Target, [ribosomal protein bS18]-alanine N-acetyltransferase from unclassified Elusimicrobiota (possibly one domain of it): MRQAVIEPLTEADISQIVEIENESFPDPWSKEKFRQELVLKFSYFFTAKIGEEITGYIGLWHIADEGNIVSLAVKKNRRKEGIASQLLGHVMNFAHQKGILDLYLEVRLKNLPAQNLYTKFGFEAVYKRTAYYGDDDALVMHKRIK

Starting minibinder, 70 residues: MKRIEEFIEVMKEFLGEEDLKEFEKLLYEGKMNKESQYFFVSKAAERAGFDEKEKEKILLFLERFVEKQK

Modelled complex:
Amino acid sequence: MRQAVIEPLTEADISQIVEIENESFPDPWSKEKFRQELVLKFSYFFTAKIGEEITGYIGLWHIADEGNIVSLAVKKNRRKEGIASQLLGHVMNFAHQKGILDLYLEVRLKNLPAQNLYTKFGFEAVYKRTAYYGDDDALVMHKRIK
Amino acid sequence: MKRIEEFIEVMKEFLGEEDLKEFEKLLYEGKMNKESQYFFVSKAAERAGFDEKEKEKILLFLERFVEKQK
Repeated sequence: MRQAVIEPLTEADISQIVEIENESFPDPWSKEKFRQELVLKFSYFFTAKIGEEITGYIGLWHIADEGNIVSLAVKKNRRKEGIASQLLGHVMNFAHQKGILDLYLEVRLKNLPAQNLYTKFGFEAVYKRTAYYGDDDALVMHKRIK
Repeated sequence: MKRIEEFIEVMKEFLGEEDLKEFEKLLYEGKMNKESQYFFVSKAAERAGFDEKEKEKILLFLERFVEKQK
């Protein structure tokens, strides 16, 4: 079966994660940056795996009753298989279990597919951050949990 | 109440003892203003090695938390 298994990110996963990061973003996080996330007590990263292959990942920061999705990426040749939706659904359920009441994220204003995905999960645009990505503005999106 | 303790626990890892005591005091007394928010988050970011986007995100968490105390 081709359904992804979602697990917490570990040190062993970082090499594959960096490959996805490098193909997905113009200013990718380094291996050391991902290692930093593993030791931050407010940071929670999850991978989506099919067999030994890491197909995507998502990261969440949780402080008090708020959360911020800080990363979401899917391997280029694995897109349109529902992996991003599986990852997002997992993190939103995790956030609910942690008692998060307000969940935020930032997305490129020009990235309409990602915006559509977040809208389907109940996020709404709340404001814009000018030049947050340097060459593009960020749309800040928010969901109240319950 | 308990939410204050949760925020303090996050900052405890990144602030020196004197800064942490002042952070706790201002937060419990409801006297955390914009300048003190920026001061403590900047100190924490420096010790944690956060970049500017990460620092800004932590600042927003604190700003929203303080606003909810009103």

The target site comprised a helix bearing K33, Q36 and E37, strands bearing W61, I63, E66, N68, Y104 and R129, and loop residues including L40, F42, A64 and Y132. The binder met it mainly through helices 1 and 4 and the loop preceding helix 4. All structures and changes in binding were computed, not measured. Each mutant was compared with the best design up to that point, termed the parent sequence.

## Mutant 1: E13Q and E54R

Binder E13, in helix 1, only grazed target K41. E54, in helix 4, formed a salt bridge with target K33 and rested on W61, but lay near the like-charged E37. The two mutations probably left the binder holding the target about as tightly, by prediction, and were not kept. Q13 hydrogen-bonded to the backbone of target K41. R54 paired with target E37 but now faced the positive K33, so charge reversal may have exchanged one repulsion for another.

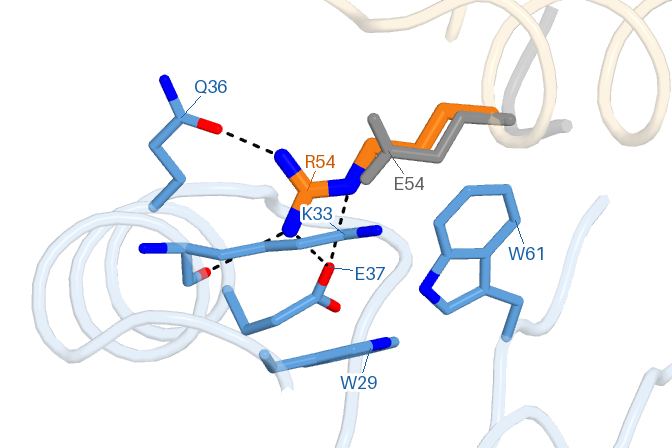
E54R beside target K33, Q36, E37 and W61, with the old side chain gray, the new one orange and target residues blue. Dashes in these pictures mark polar contacts in a single prediction; the discussion ignores those that don't recur across predictions.

## Mutant 2: R3H and K57I

Binder R3, in helix 1, lay against target D65. K57, in helix 4, contacted target W61 and V70, with a salt bridge to E106 and a hydrogen bond to Y132. The pair was of interest for a predicted improvement in binding, and became the parent sequence. H3 added contact with target A64, while I57 gave up both polar bonds and nestled against target W61, N68 and V70. A branched hydrocarbon may suit this largely nonpolar patch better than a charge that is costly to bury, although neither mutation was tested alone.

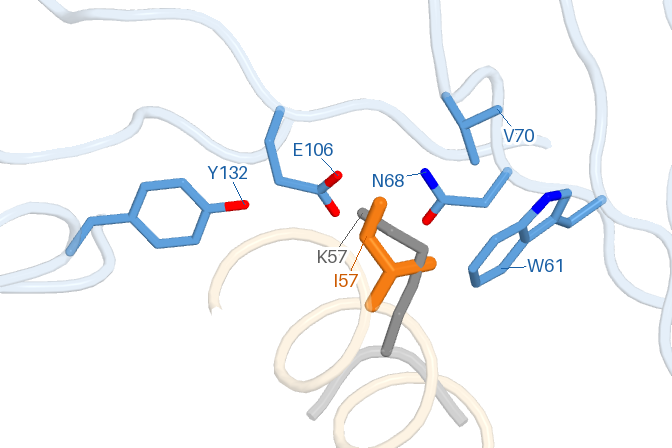
K57I with target W61, N68, V70, E106 and Y132.

## Mutant 3: F50Y and E56K

Binder F50, in the loop before helix 4, leaned on target Q36 and L40. E56, in helix 4, formed a salt bridge with target R129 and touched Y132. In this variant, interaction was predicted to be strongly disfavoured, and the parent sequence stood. Y50 shifted to target W61, and K56 bonded to the backbone of target Y132. Placing a positive charge where an acid had paired with arginine was a plausible cause, as was displacement of the ring.

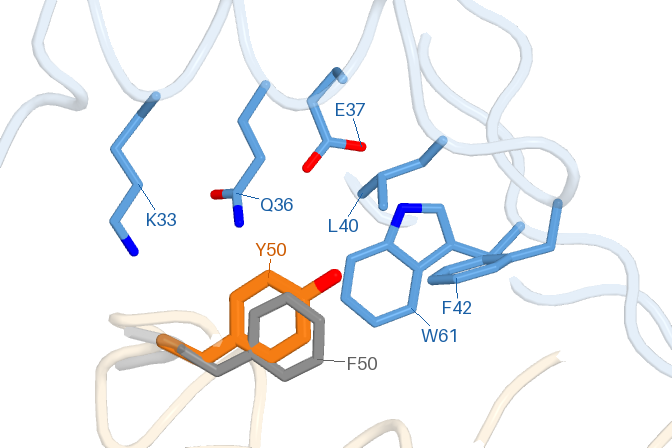
F50Y with target Q36, L40, F42 and W61.

## Mutant 4: I58W and R64Y

Both positions lay in helix 4. Binder I58 sat against target F42 and W61, while R64 lay along target Y104 and formed a salt bridge with E66. As a result of these mutations, predicted affinity fell sharply, and both were discarded. W58 additionally reached target I63, and Y64 retained only Y104. The extra nonpolar contact may not have repaid the lost ion pair, or the indole may have been too bulky.

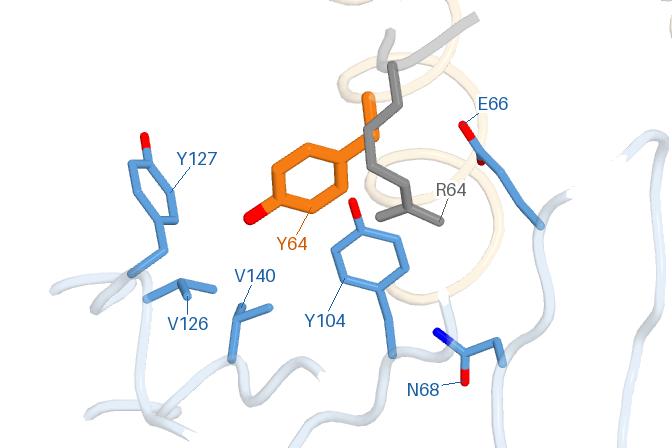
R64Y with target E66, N68, Y104 and Y127.

## Mutant 5: E54Q and L60Q

In helix 4, binder E54 touched target W29 and W61 and still lay between K33 and E37. L60 rested on target Y127 and R129. For this pair, modelled binding improved, and the mutant became the parent sequence. Q54 kept both tryptophan contacts and hydrogen-bonded to target K33, whereas Q60 only brushed the target. A neutral amide at 54 could bond without repelling either charged neighbour, which would also fit the lack of gain with arginine, but its share of the benefit was not isolated.

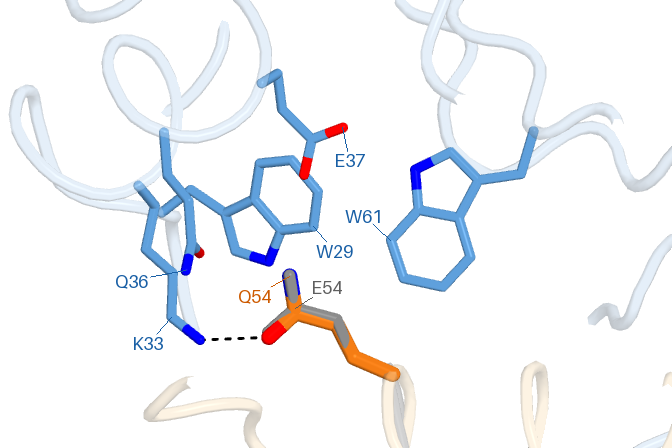
E54Q with target W29, K33, E37 and W61.

## Mutant 6: H3F and F61Y

Binder H3 touched target A64 and D65. F61, in helix 4, was surrounded by target W61, I63, E66, G67 and N68. The mutations probably left the binder attached far less tightly, according to the prediction, and were dropped. F3 made the same contacts as histidine. Y61 hydrogen-bonded to the target backbone at W61, E66 and N68 but no longer packed against W61. Fitting a hydroxyl into this enclosed site may have cost more than those bonds returned.

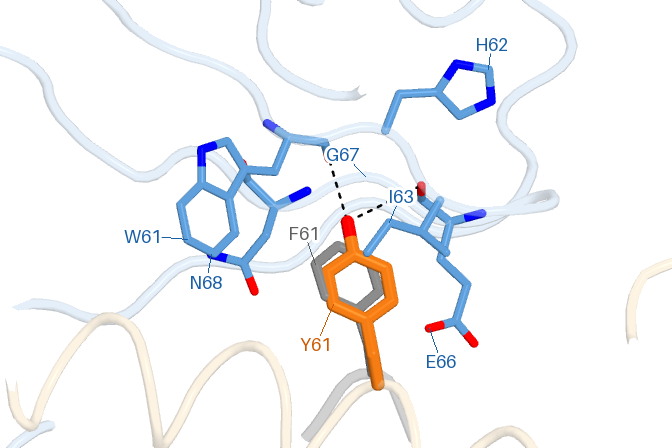
F61Y with target W61, I63, E66, G67 and N68.

## Mutant 7: F7D and K53F

Binder F7, in helix 1, covered target I63. K53, in helix 4, lay against target Y132 and Y133, with a backbone hydrogen bond to Y132. This mutant was notable for a severe predicted impairment of binding, and was not retained. F53 preserved the lysine's contacts, but D7 moved to target A64, and binder V10 also lost touch with I63. Uncovering that hydrophobic target residue seemed the likelier cause.

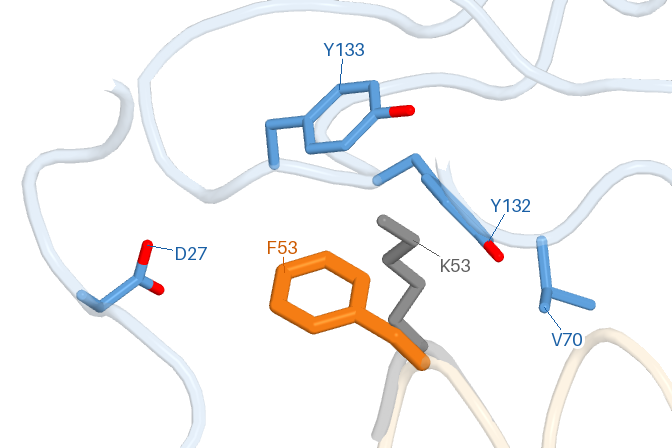
K53F with target D27, Y132 and Y133.

## Mutant 8: I58V and R64K

These mutations conservatively altered binder I58, which contacted target F42 and W61, and R64, which contacted target E66 and Y104. In this variant, the computed interaction was much less favourable, so the parent sequence remained. V58 no longer reached target F42. K64 kept the salt bridge to E66 but lost Y104, suggesting that charge alone may not replace the flat guanidinium group, which can lie against an aromatic ring.

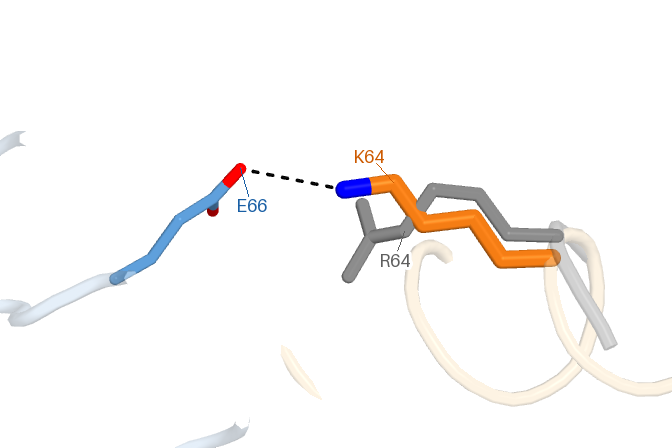
R64K near target E66, with the old binder laid onto the new pose.

## Mutant 9: F61I and R64W

Binder F61 filled the site formed by target W61, I63 and E66 to N68, one helical turn from R64 and its contacts with target E66 and Y104. With both replaced, predicted affinity dropped steeply, and the mutant was set aside. No reliable binding mode emerged, so new contacts could not be assigned. Two neighbouring anchors may have been lost at once.

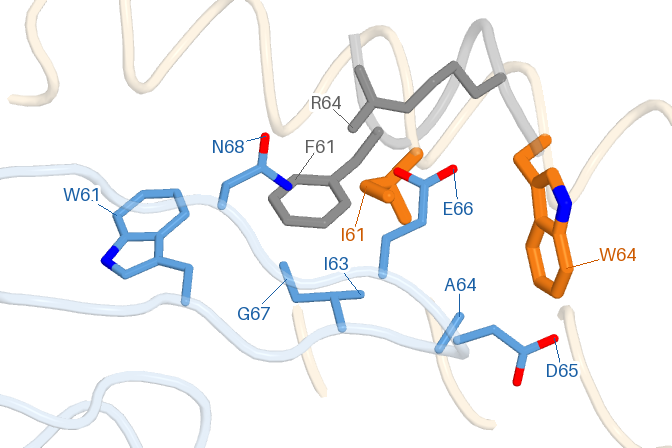
F61I and R64W with target W61, I63, E66, G67 and N68.

## Mutant 10: F7Y and R64A

Binder F7 lay on target I63, and R64 spanned target E66 and Y104. As for this pair, modelled binding suffered, and the parent sequence was unchanged. Y7 kept the I63 contact, while A64 of the binder scarcely reached target E66. Loss of the arginine's salt bridge and packing offered the simplest explanation.

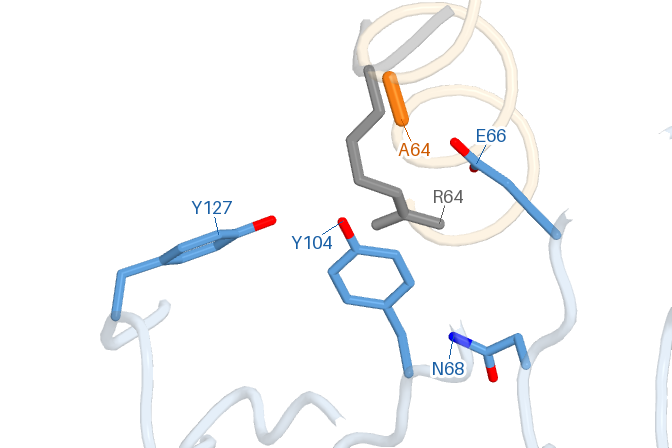
R64A with target E66, N68, Y104 and Y127.

## Mutant 11: Q54N and R64Y

Binder Q54 contacted target W29 and W61 and hydrogen-bonded to K33, while R64 engaged target E66 and Y104. The prediction was that these mutations probably left the binder far more loosely bound, and neither was kept. The binder's placement was too uncertain to describe. Asparagine may have been too short for the glutamine's contacts, but R64Y had already accompanied a large loss and could have sufficed.

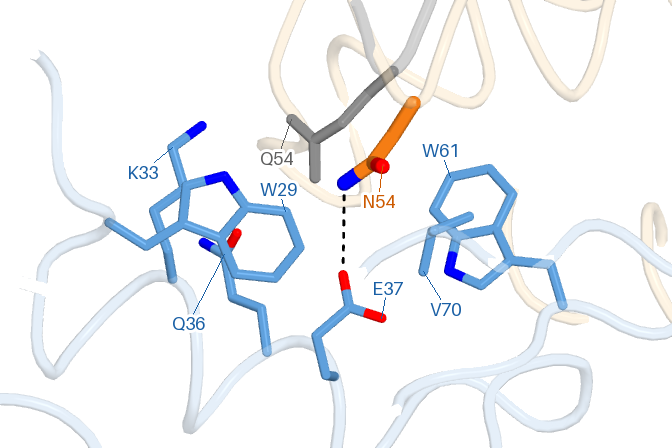
Q54N with target W29, K33, E37 and W61.

## Mutant 12: F7W and F14L

In helix 1, binder F7 touched target I63 and F14 touched target L40. The pair drew attention because it was predicted to improve binding, and it entered the parent sequence. W7 stayed on target I63, L14 settled against F42, and binder E13 gained contact with target L40 and K41, including a hydrogen bond to the K41 backbone. A larger ring at one position and a smaller side chain two turns along may together have seated the helix better.

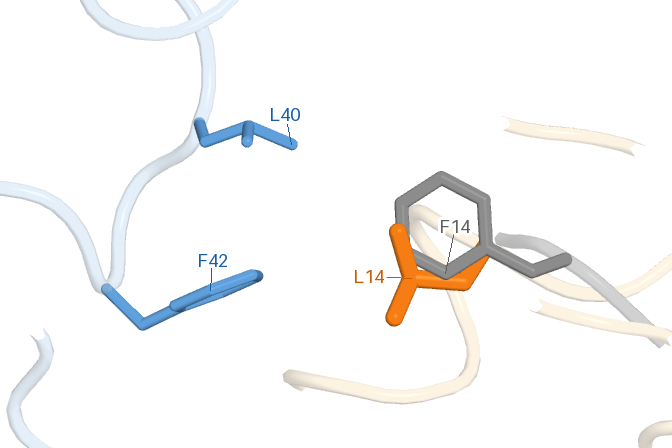
F14L with target L40 and F42.

## Mutant 13: K53S and R64G

Binder K53 lay along target Y132 and Y133, and R64 retained its contacts with target E66 and Y104. In this variant, interaction was expected to be heavily disfavoured, and the mutations were rejected. S53 kept the backbone bond to target Y132 but lost Y133, and G64 made almost no contact. Besides removing the arginine's interactions, glycine may have destabilised helix 4.

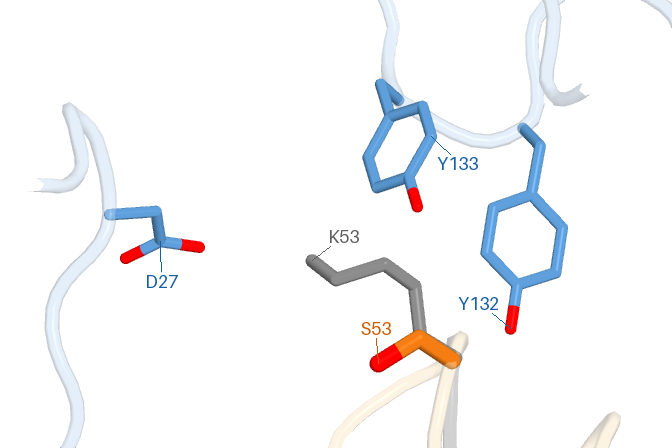
K53S with target D27, Y132 and Y133.

## Mutant 14: M1R and I57A

Binder M1, at the N-terminus, had no persistent target contact, whereas I57 now touched target W61, N68 and E106. Following these mutations, computed affinity decreased, and the parent sequence was kept. R1 likewise made no lasting contact, and A57 reached only target W61. The loss therefore probably arose from leaving space unfilled at position 57.

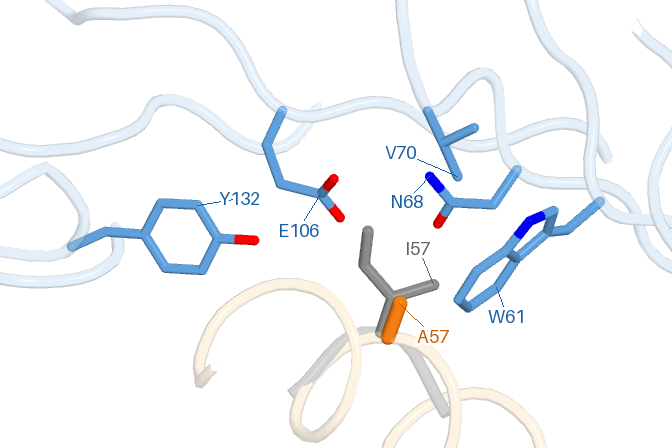
I57A with target W61, N68, V70 and E106.

## Mutant 15: D51G and R64A

Binder D51, in the loop before helix 4, only skimmed target W29 and K33, while R64 bridged to target E66 and rested on Y104. Here, predicted binding suffered greatly, and the mutant was discarded. Neither new residue made substantial contact, and binder E56 stopped packing against target R129. The loss was larger than when R64A accompanied F7Y, perhaps because glycine loosened the loop, although the parent sequence also differed.

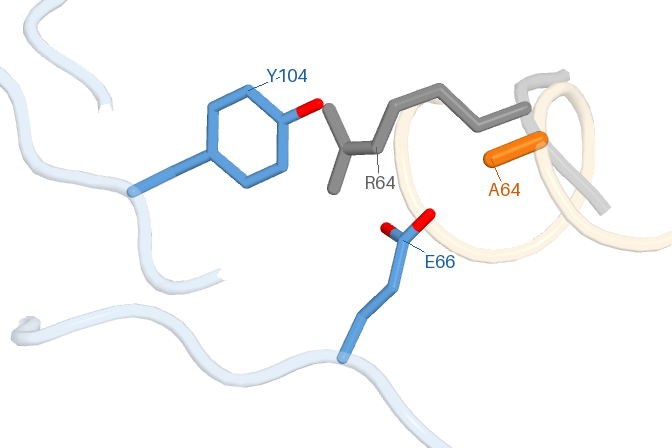
R64A with target E66 and Y104.

## Mutant 16: F50L and Q60A

Binder F50 now rested on target L40 and W61, and Q60 hydrogen-bonded to target Y127 and touched R129. In the model, the mutations probably left binding about as tight as before, and they were not adopted. Both new residues made only glancing contact, and binder I58 lost touch with target F42. The contacts did not explain this tolerance.

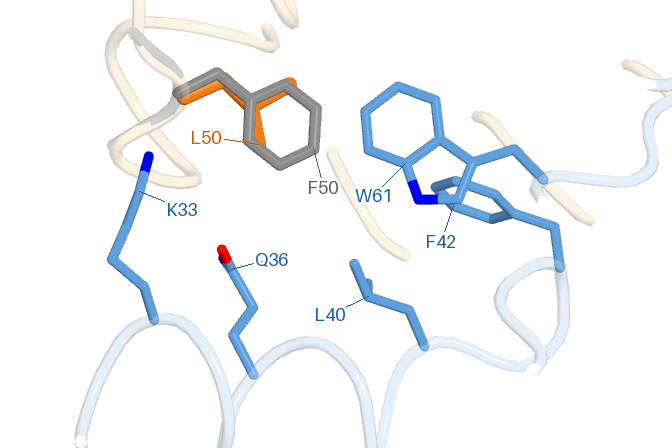
F50L with target Q36, L40, F42 and W61.

## Final design and preferences of the target

The best design was mutant 12, which carried R3H, F7W, F14L, E54Q, K57I and L60Q. It was predicted to bind far better than the starting design, with a confidently modelled interface.

Final sequence: MKHIEEWIEVMKELLGEEDLKEFEKLLYEGKMNKESQYFFVSKAAERAGFDEKQKEIILQFLERFVEKQK

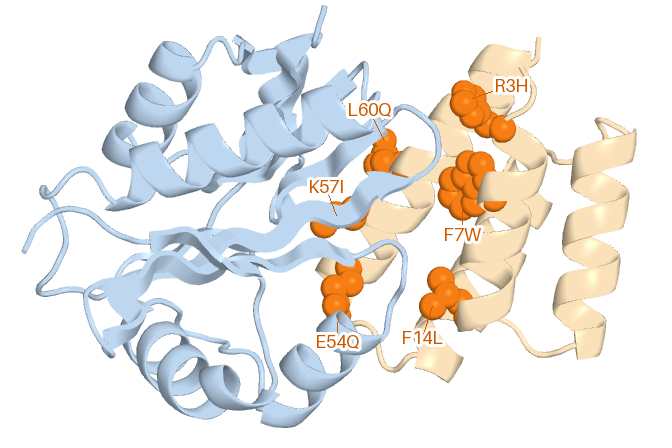
The final complex, with the target pale blue, the binder pale orange and side chains that differ from the start shown as orange spheres.

Because mutations came in pairs, individual preferences remained inferences. The predictions favoured a nonpolar centre on helix 4, with binder F61 in the site beside target W61 and I63, and isoleucines at 57 and 58 against target W61 and its surroundings. On helix 1, they favoured a large aromatic residue at 7 over target I63, with V10 and L14 against target F42.

Around this centre, they favoured neutral glutamine at 54 near target K33 and E37, an acid at 56 facing target R129, and a long side chain at 53 along target Y132 and Y133. Arginine at 64, engaging both target E66 and Y104, was the most consistent preference, since every mutant lacking it fared worse. Positions 50 and 60 appeared more tolerant, accepting leucine and alanine together. The predictions argued against replacing R64 or F61, shrinking I57, resizing I58, placing an acid at 7 or reversing the charge at 56.